# An antibody Fv against a MazG-like domain

A tryptophan in a loop was the landmark of this site on the NTP pyrophosphohydrolase MazG-like domain-containing protein from Pasteurellaceae. Beyond it ran a helix of mixed nonpolar and acidic residues, flanked by another loop rich in charges. The binder was an antibody Fv, altered one replacement at a time. Every structure and binding outcome described here was computed, not measured.

Target sequence: MQQLIKNIEQWAENRNLINGSTPQKQMLKLMEEFGELCGGIARNNPEMIKDAIGDCFVVLVILRKQCKLDEELVYDIHCDNFQDYITSVISSLAQINESLGWDNITVECEISAVVGWLDYIAEYYNLNFQDCIAHAYDQIKDRKGKMIDGVFVKEEDL

Starting Fv: VH: QVHLQQSGAELMKPGASVKISCKATGYTFTDYFIEWVKQRPGHGLEWLGEIVVETGKTHYNEKFKGKATFTTDTSSNTAYMQLSSLTSEDSAVYYCSRLQLSRREDYWGQGTSVTVSS VL: DIVMTQATPSIPVTPGESVSISCRSNKSANYHGIYDDLYWFLQRPGQSPRLLIFRASERLSGVPDRFSGSGSGTAFTLRISRVEAADVGIYFCLQHDYGTYTFGAGTKLELK

The predicted pose of the binder on its target:
């Protein structure tokens, strides 16, 4: 887990995603990826669920780094009922967005809660959480280009 | 090294206003918040609120809304707190602080004593 | 409003003894079952406060291992074993709750 996080952080740094983008843009991307997770769940499609879990995690790692949250990620949360995921994750996402820019304690805590739900959802669908993240990293690790002035620029257009 | 240097002690009359300064050195001032904390014997510490230096946005403890006003001057790396309509209950030591508890860091000014005489 | 209660305003101790300092909250400090958003500060005589214990139980760098934080939810304890003269001061608990900070009234540790 720690090495996967480190690899994602380094990838994002090399593409200027930490300083060349904003937490608000990452929050928008996070909402998109969570929507895709919900789409996978609604269709009972494990491949979509796997992809979306990994993509949500990548976005959350980047968001943590943008907010200068350098602590070890803790995500072991208590989940009693799978059906609570929609309300619980939506509540955490709303609180992250409200707290950006002034309450990093809350941002860190709510990100940890979302990651814990991603882990729980993975287990519910018989997916390995670290495999979901590794899959997402494998898809992006060779992606060429970087953020310039808030726009992702492919290497051939540099 | 991070350092917060506060202005000196103030002896004030009731009904007046006072402005306390907190000069920051040793770090990029706009990267962090400044917290303000009040201390009276028997009342412990009271968080007055904070200012987001980068944006000037403030968040006040509801108890002190209207009593305290936070500002900054980024050209001089200085935060200010103004206390208005002073009473004897405003007699206290006031701290500025850079509380970064998520990173296990806290930096405090030396404190400014405000005495409101009747 | 959150109310932090440190029921004992002062504790006299003999050097070498152990002491426990209590802190209670009217609102659980437990955050999603992940950690308790509770902190301990020490203010030595004539000094500003400083952070001692992070998230109920983790000592900051440079804090001796004779300091031990414990508890969860609404009840927390700071234990100091083998008390030394340097431990004299006022101990405050602090709870963070969605962008607000609430301190306890403090517990003064004094040598007999």
């Amino acid at each position: 887990m720690q090495q996967l996080i480190k690899n994602i952080e380094q990838w994002a740094e090399n593409r200027n995603l930490i300083n060349g983008s904003t937490p608000q843009k990452q929050m928008l991307k996070l909402m998109e990826e969570f929507g895709e997770l919900c789409g996978g769940i609604a269709r009972n499609n494990p491949e979509m669920i796997k992809d979306a879990i990994g993509d949500c995690f990548v976005v959350l790692v980047i968001l943590r780094k943008q907010c200068k949250l350098d602590e070890e990620l803790v995500y072991d949360i208590h989940c009693d009922n799978f059906q609570d995921y929609i309300t619980s994750v939506i509540s955490s996402l709303a609180q992250i967005n409200e707290s950006l820019g002034w309450d990093n304690i809350t941002v860190e805590c709510e990100i940890s809660a979302v990651v814990g739900w991603l882990d729980y959802i993975a287990e519910y669908y018989n997916l390995n959480f670290q495999d979901c993240i590794a899959h997402a990293y494998d898809q992006i690790k060779d992606r060429k280009g970087k953020m310039i002035d808030g726009v992702f620029v492919k290497e051939e257009d540099l | 090294q991070v350092h917060l240097q506060q202005s000196g002690a103030e002896l004030m009359k009731p009904g007046a206003s006072v402005k306390i300064s907190c000069k920051a050195t040793g770090y990029t001032f706009t990267d962090y918040f400044i917290e303000w904390v009040k201390q009276r014997p028997g009342h412990g510490l009271e968080w007055l609120g904070e200012i987001v230096v980068e944006t000037g946005k403030t968040h006040y403890n509801e108890k002190f809304k209207g009593k305290a006003t936070f500002t900054t001057d980024t050209s001089s790396n200085t935060a200010y707190m103004q206390l208005s309509s002073l009473t004897s209950e405003d007699s206290a030591v006031y701290y500025c602080s850079r509380l970064q508890l998520s990173r296990r860091e806290d930096y405090w000014g030396q404190g400014t004593s405000v005495t409101v005489s009747s | 409003d959150i109310v932090m209660t440190q029921a004992t305003p002062s504790i006299p101790v003999t050097p070498g003894e152990s002491v426990s300092i209590s802190c209670r909250s009217n609102k659980s400090a437990n955050y999603h079952g992940i950690y308790d958003d509770l902190y301990w500060f020490l203010q030595r005589p004539g000094q500003s406060p400083r952070l001692l214990i992070f998230r109920a139980s983790e000592r900051l760098s440079g804090v001796p291992d004779r300091f031990s934080g414990s508890g969860s939810g609404t009840a927390f304890t700071l234990r100091i074993s083998r008390v030394e003269a340097a431990d004299v001061g006022i101990y405050f608990c602090l709870q963070h709750d969605y962008g607000t900070y609430t301190f306890g009234a403090g517990t003064k540790l004094e040598l007999k």

Numbering is sequential along each chain and follows no antibody scheme. Binder residues carry the label VH or VL, and unlabelled residues belong to the target. Each step was compared with the working design, the best one up to that point.

## CDR-L1 and the helix

In the first step, VL Y31R sent predicted binding up sharply. The tyrosine had rested against C109, and arginine kept that contact while adding a salt bridge to E110, although VL I34 lost touch with A113. A positive charge probably suited this acidic stretch of helix. The replacement entered the working design.

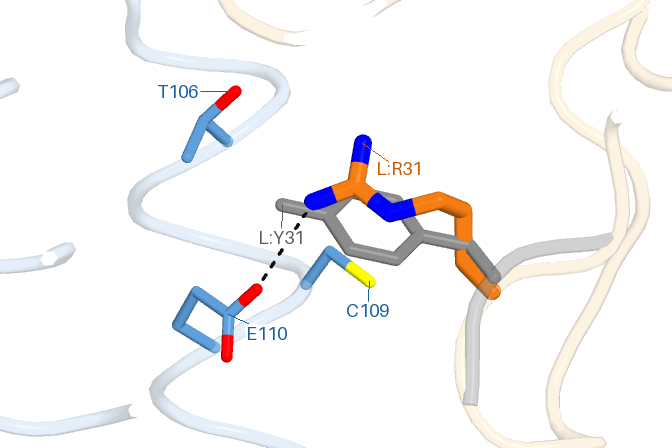
VL Y31R beside T106, C109 and E110, with the old side chain gray, the new one orange and target residues blue. In every panel, a dashed line is a polar contact in that particular model; the text counts only contacts that most of the models share.

For VL D37S, computed affinity showed a steep decline from the working design. Aspartate and serine both only grazed I105, so the contacts did not explain the loss. The aspartate stayed.

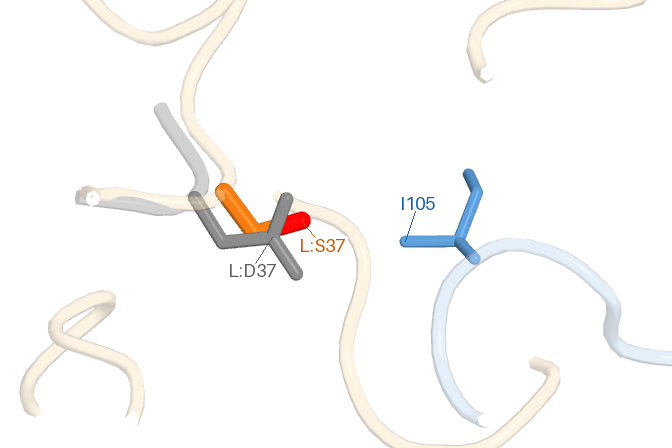
VL D37S shown with target I105.

## The VH loops

The VH S102T variant was predicted to bind more avidly than the working design. Serine at this CDR-H3 position had merely brushed E71, I105 and E108, whereas threonine settled against L69 and I105. Nearby, VH L101 gained packing with I105, as did VH R104 with E71. The added methyl group may have improved the fit in this version of the interface, and threonine was carried forward.

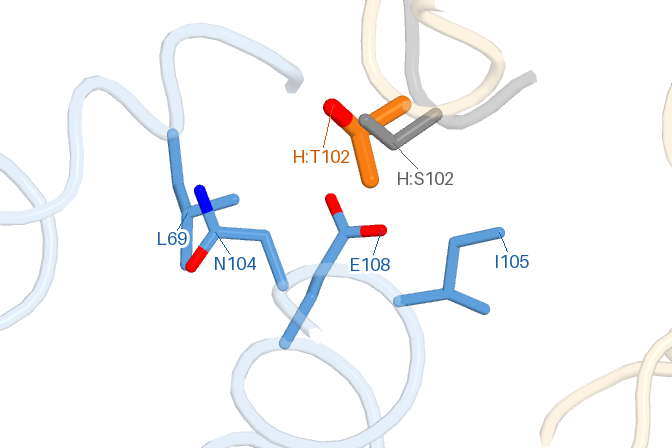
VH S102T with target L69, N104, I105 and E108.

Introduced into CDR-H2, VH K57R was a neutral change for modelled binding. Arginine lay against W102, which lysine had scarcely reached, but VH R104 lost its packing with E71. A flat guanidinium group can pair well with an indole ring, yet no net benefit appeared, and lysine was kept.

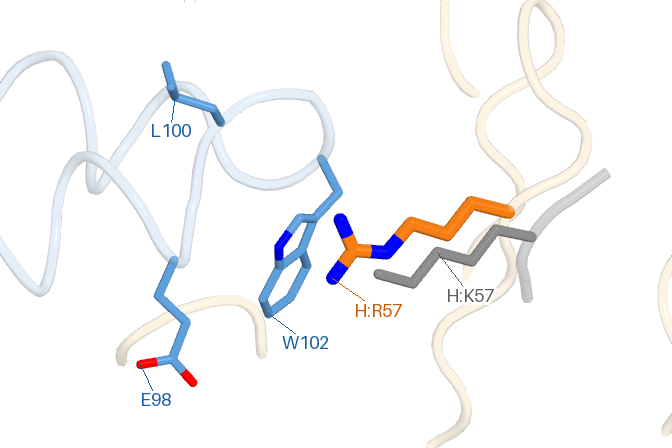
VH K57R with target E98, L100 and W102.

## Around target I105

With VL D37L in CDR-L1, the Fv was expected to bind more readily. Where aspartate had hardly met I105, leucine nestled against both I105 and C109. VL Y35 also gained packing and a hydrogen bond with S112, and the framework residue VL F54 came against E71. Since serine had also removed the charge and fared badly, the benefit probably came from nonpolar bulk that reached the helix. Leucine joined the working design.

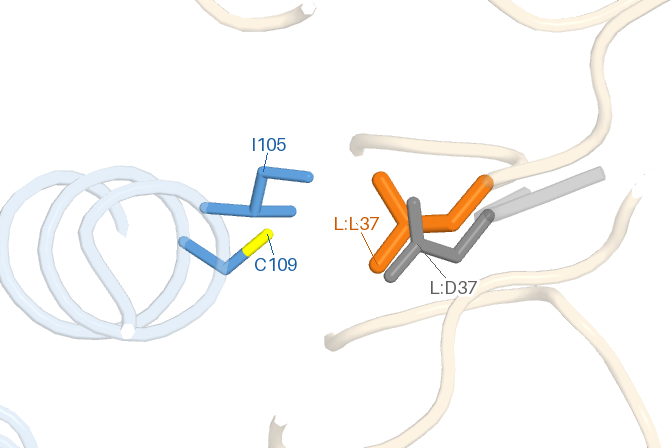
VL D37L with target I105 and C109.

Predicted binding after VH T102I was about the same. Isoleucine kept the contacts that threonine now made with L69, N104 and I105, and extended to E108. However, the salt bridge from VH D31 to K68 disappeared, along with the packing of VH L101 against I105 and VH R104 against E71. Gains and losses may have cancelled, and threonine remained.

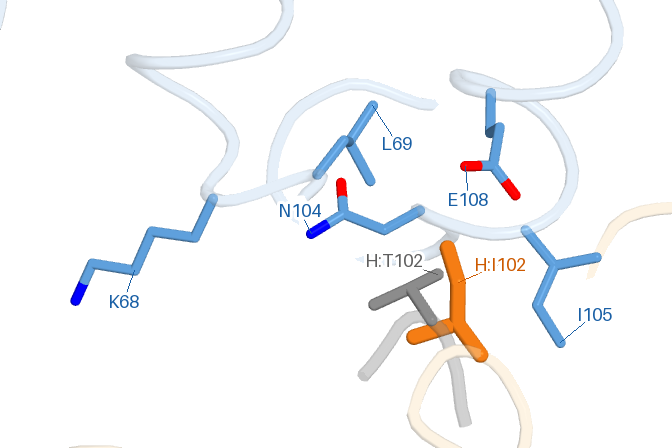
VH T102I with target K68, L69, N104, I105 and E108.

## The tryptophan loop and its neighbours

On making VH F33V in CDR-H1, computed binding essentially stayed put. Valine still leaned on W102, suggesting that this contact did not require an aromatic ring. VH D31 lost its salt bridge to K68, VL R31 lost a hydrogen bond it had by then formed with T106, and VL E58 drew near the similarly charged E71. Phenylalanine was retained.

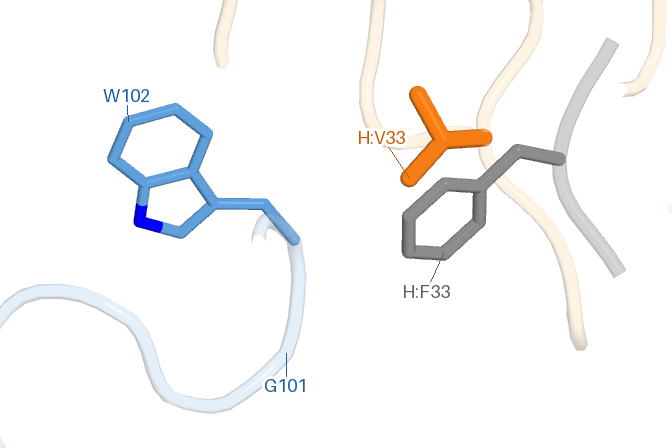
VH F33V with target G101 and W102.

The affinity predicted for VL Y39R marked a decline from the working design. Neither side chain at this CDR-L1 position did more than skim I105. VH L101 lost its packing there, while VH D31 gained packing with K68 and VH R104 a backbone hydrogen bond to E71. A charge may have been unwelcome beside nonpolar I105, though the direct contacts left the cause unclear. The replacement was dropped.

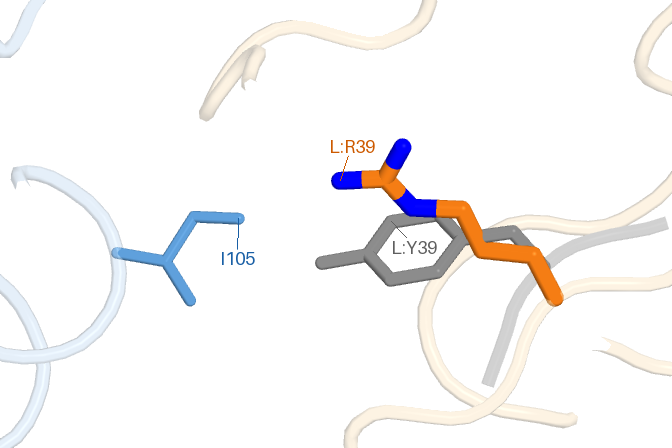
VL Y39R shown with target I105.

The VH V52K variant was expected to bind about as well as the working design. This CDR-H2 valine sat at the fringe of G101 and W102, and lysine reached far enough to hydrogen-bond with the G101 backbone. The cost of desolvating lysine, or the accompanying loss of the salt bridge between VH D31 and K68, may have offset that bond. Valine stayed.

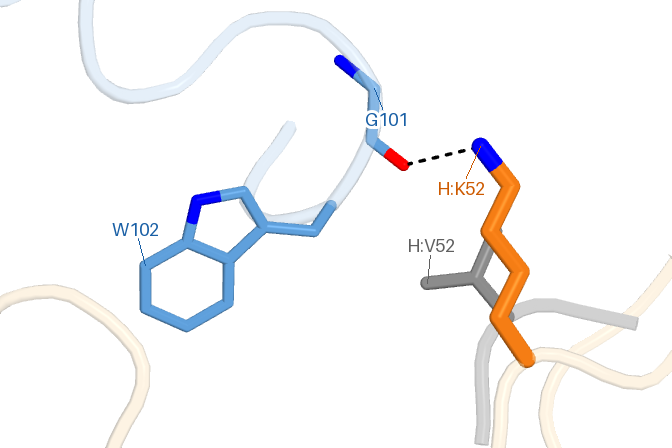
VH V52K with target G101 and W102.

Placed in the working design, VH F33T was neutral for predicted binding. Phenylalanine's packing against W102 gave way to faint contact with G101 and W102. VL R31 traded its T106 hydrogen bond for a salt bridge to E110, and VL E58 approached E71. The VH D31 bridge to K68 and the VH R104 packing with E71 were lost. Close contact with the tryptophan seemed dispensable at this position, but threonine offered no advantage and was not adopted.

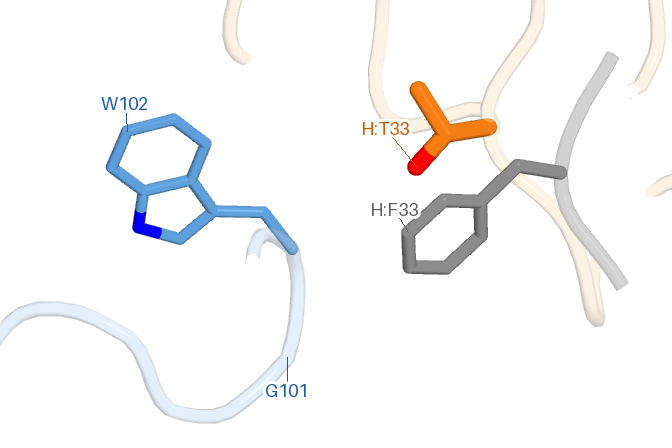
VH F33T with target G101 and W102.

## Along the helix with CDR-H3 and VL

Carrying the reversion VH T102S, the Fv was predicted to bind much as before. Packing against L69, N104 and I105 faded to glancing contact, VH L101 slipped from I105, VH D31 lost its bridge to K68, and VL E58 neared E71. Threonine's earlier advantage thus did not reappear, perhaps because VL L37 now also covered I105. The working design kept threonine.

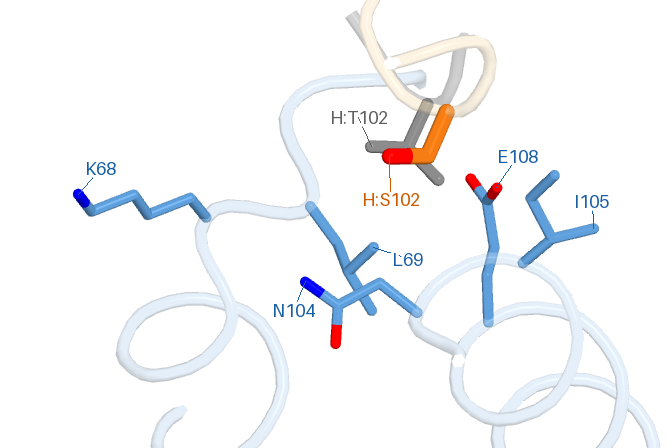
VH T102S with target K68, L69, N104, I105 and E108.

Modelled binding after VL H32Y was roughly unchanged. In CDR-L1, tyrosine preserved histidine's hydrogen bond to E110 and its packing with E110 and A113. It also reached I77 and W117 and formed a backbone-to-backbone hydrogen bond with H78. Against this, the VH D31 bridge to K68, the VL R31 bond to T106 and the VL I34 contact with S112 were lost. These losses may have balanced the wider footprint, and histidine remained.

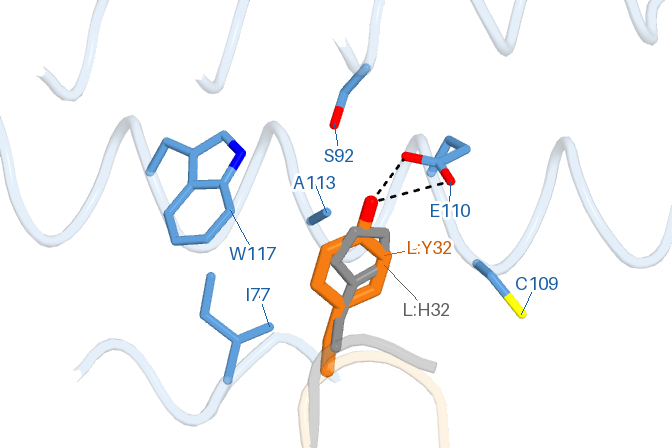
VL H32Y with target I77, S92, C109, E110, A113 and W117.

With the reversion VL R31Y, predicted binding went down. Arginine had been touching C109 and hydrogen-bonding to T106. Tyrosine lay against C109 and E110 and hydrogen-bonded to the latter, while VL Y35 gained contact with V74. Arginine was therefore preferred even in a model lacking its E110 salt bridge, which suggested a broader attraction to the acidic surface. It was kept.

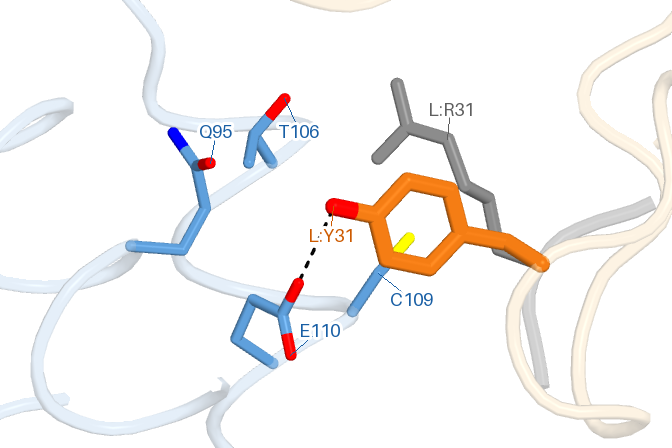
VL R31Y with target Q95, T106, C109 and E110.

For VH T102A, computed affinity showed no real departure from the working design. Alanine still met N104 and I105 but no longer L69, while VH L101 lost its I105 packing and VL E58 moved close to E71. Like isoleucine and serine, alanine indicated that the position was tolerant in this background. Threonine again stayed.

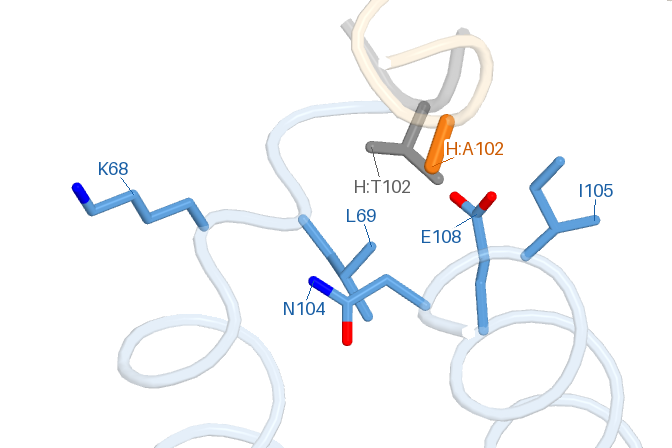
VH T102A with target K68, L69, N104, I105 and E108.

The VL H96Y variant was predicted to bind about as avidly as the working design. In CDR-L3, tyrosine reproduced histidine's hydrogen bond to D103 and its contact with I105, and added packing against D103. VH L101 and VL Y101 both lost their packing with I105, and VL E58 approached E71. Either polar ring apparently served here, and histidine was retained.

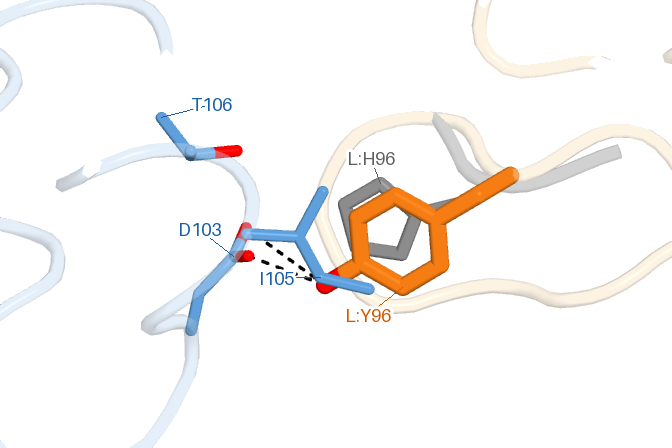
VL H96Y with target D103, I105 and T106.

## The assembled interface

The best design overall combined VL Y31R, VH S102T and VL D37L. Its predicted binding was far better than that of the starting Fv, and its interface was modelled with confidence.

Final Fv: VH: QVHLQQSGAELMKPGASVKISCKATGYTFTDYFIEWVKQRPGHGLEWLGEIVVETGKTHYNEKFKGKATFTTDTSSNTAYMQLSSLTSEDSAVYYCSRLQLTRREDYWGQGTSVTVSS VL: DIVMTQATPSIPVTPGESVSISCRSNKSANRHGIYDLLYWFLQRPGQSPRLLIFRASERLSGVPDRFSGSGSGTAFTLRISRVEAADVGIYFCLQHDYGTYTFGAGTKLELK

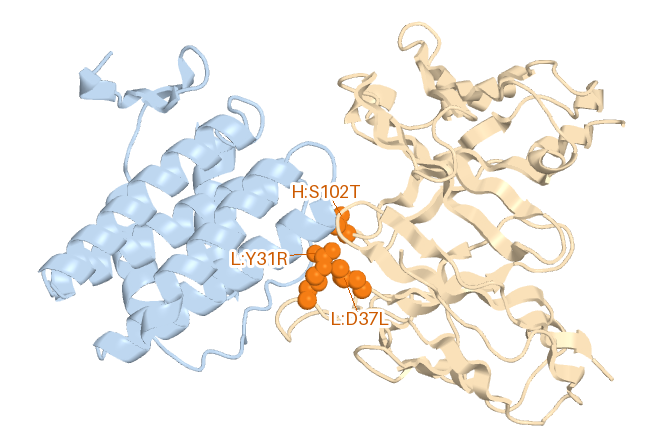
The whole final complex, with the target pale blue, the binder pale orange and the side chains that differ from the start as orange spheres.

## What the site asked of a binder

The predictions most clearly favored two features of CDR-L1: arginine at VL 31, near T106 and E110, and a nonpolar side chain such as leucine at VL 37, against I105 and C109. Threonine at VH 102 helped when introduced, but serine, alanine and isoleucine did about as well once that leucine was present.

In the final model, VH L101, VL H96 and VL Y101 also gathered around I105. Salt bridges joined VH D31 to K68, VH R103 to D70, VH R104 to E71 and VL R55 to E108, although no step tested these by direct replacement. Conspicuous as W102 was, the replacements facing it at VH 33, VH 52 and VH 57 brought no predicted gain, and neither did tyrosine at VL 32 or VL 96.

The choices to avoid were serine at VL 37, arginine at VL 39 and a return to tyrosine at VL 31. Overall, the predictions favored nonpolar cover over I105 and C109, with positive charge placed toward the surrounding acidic residues.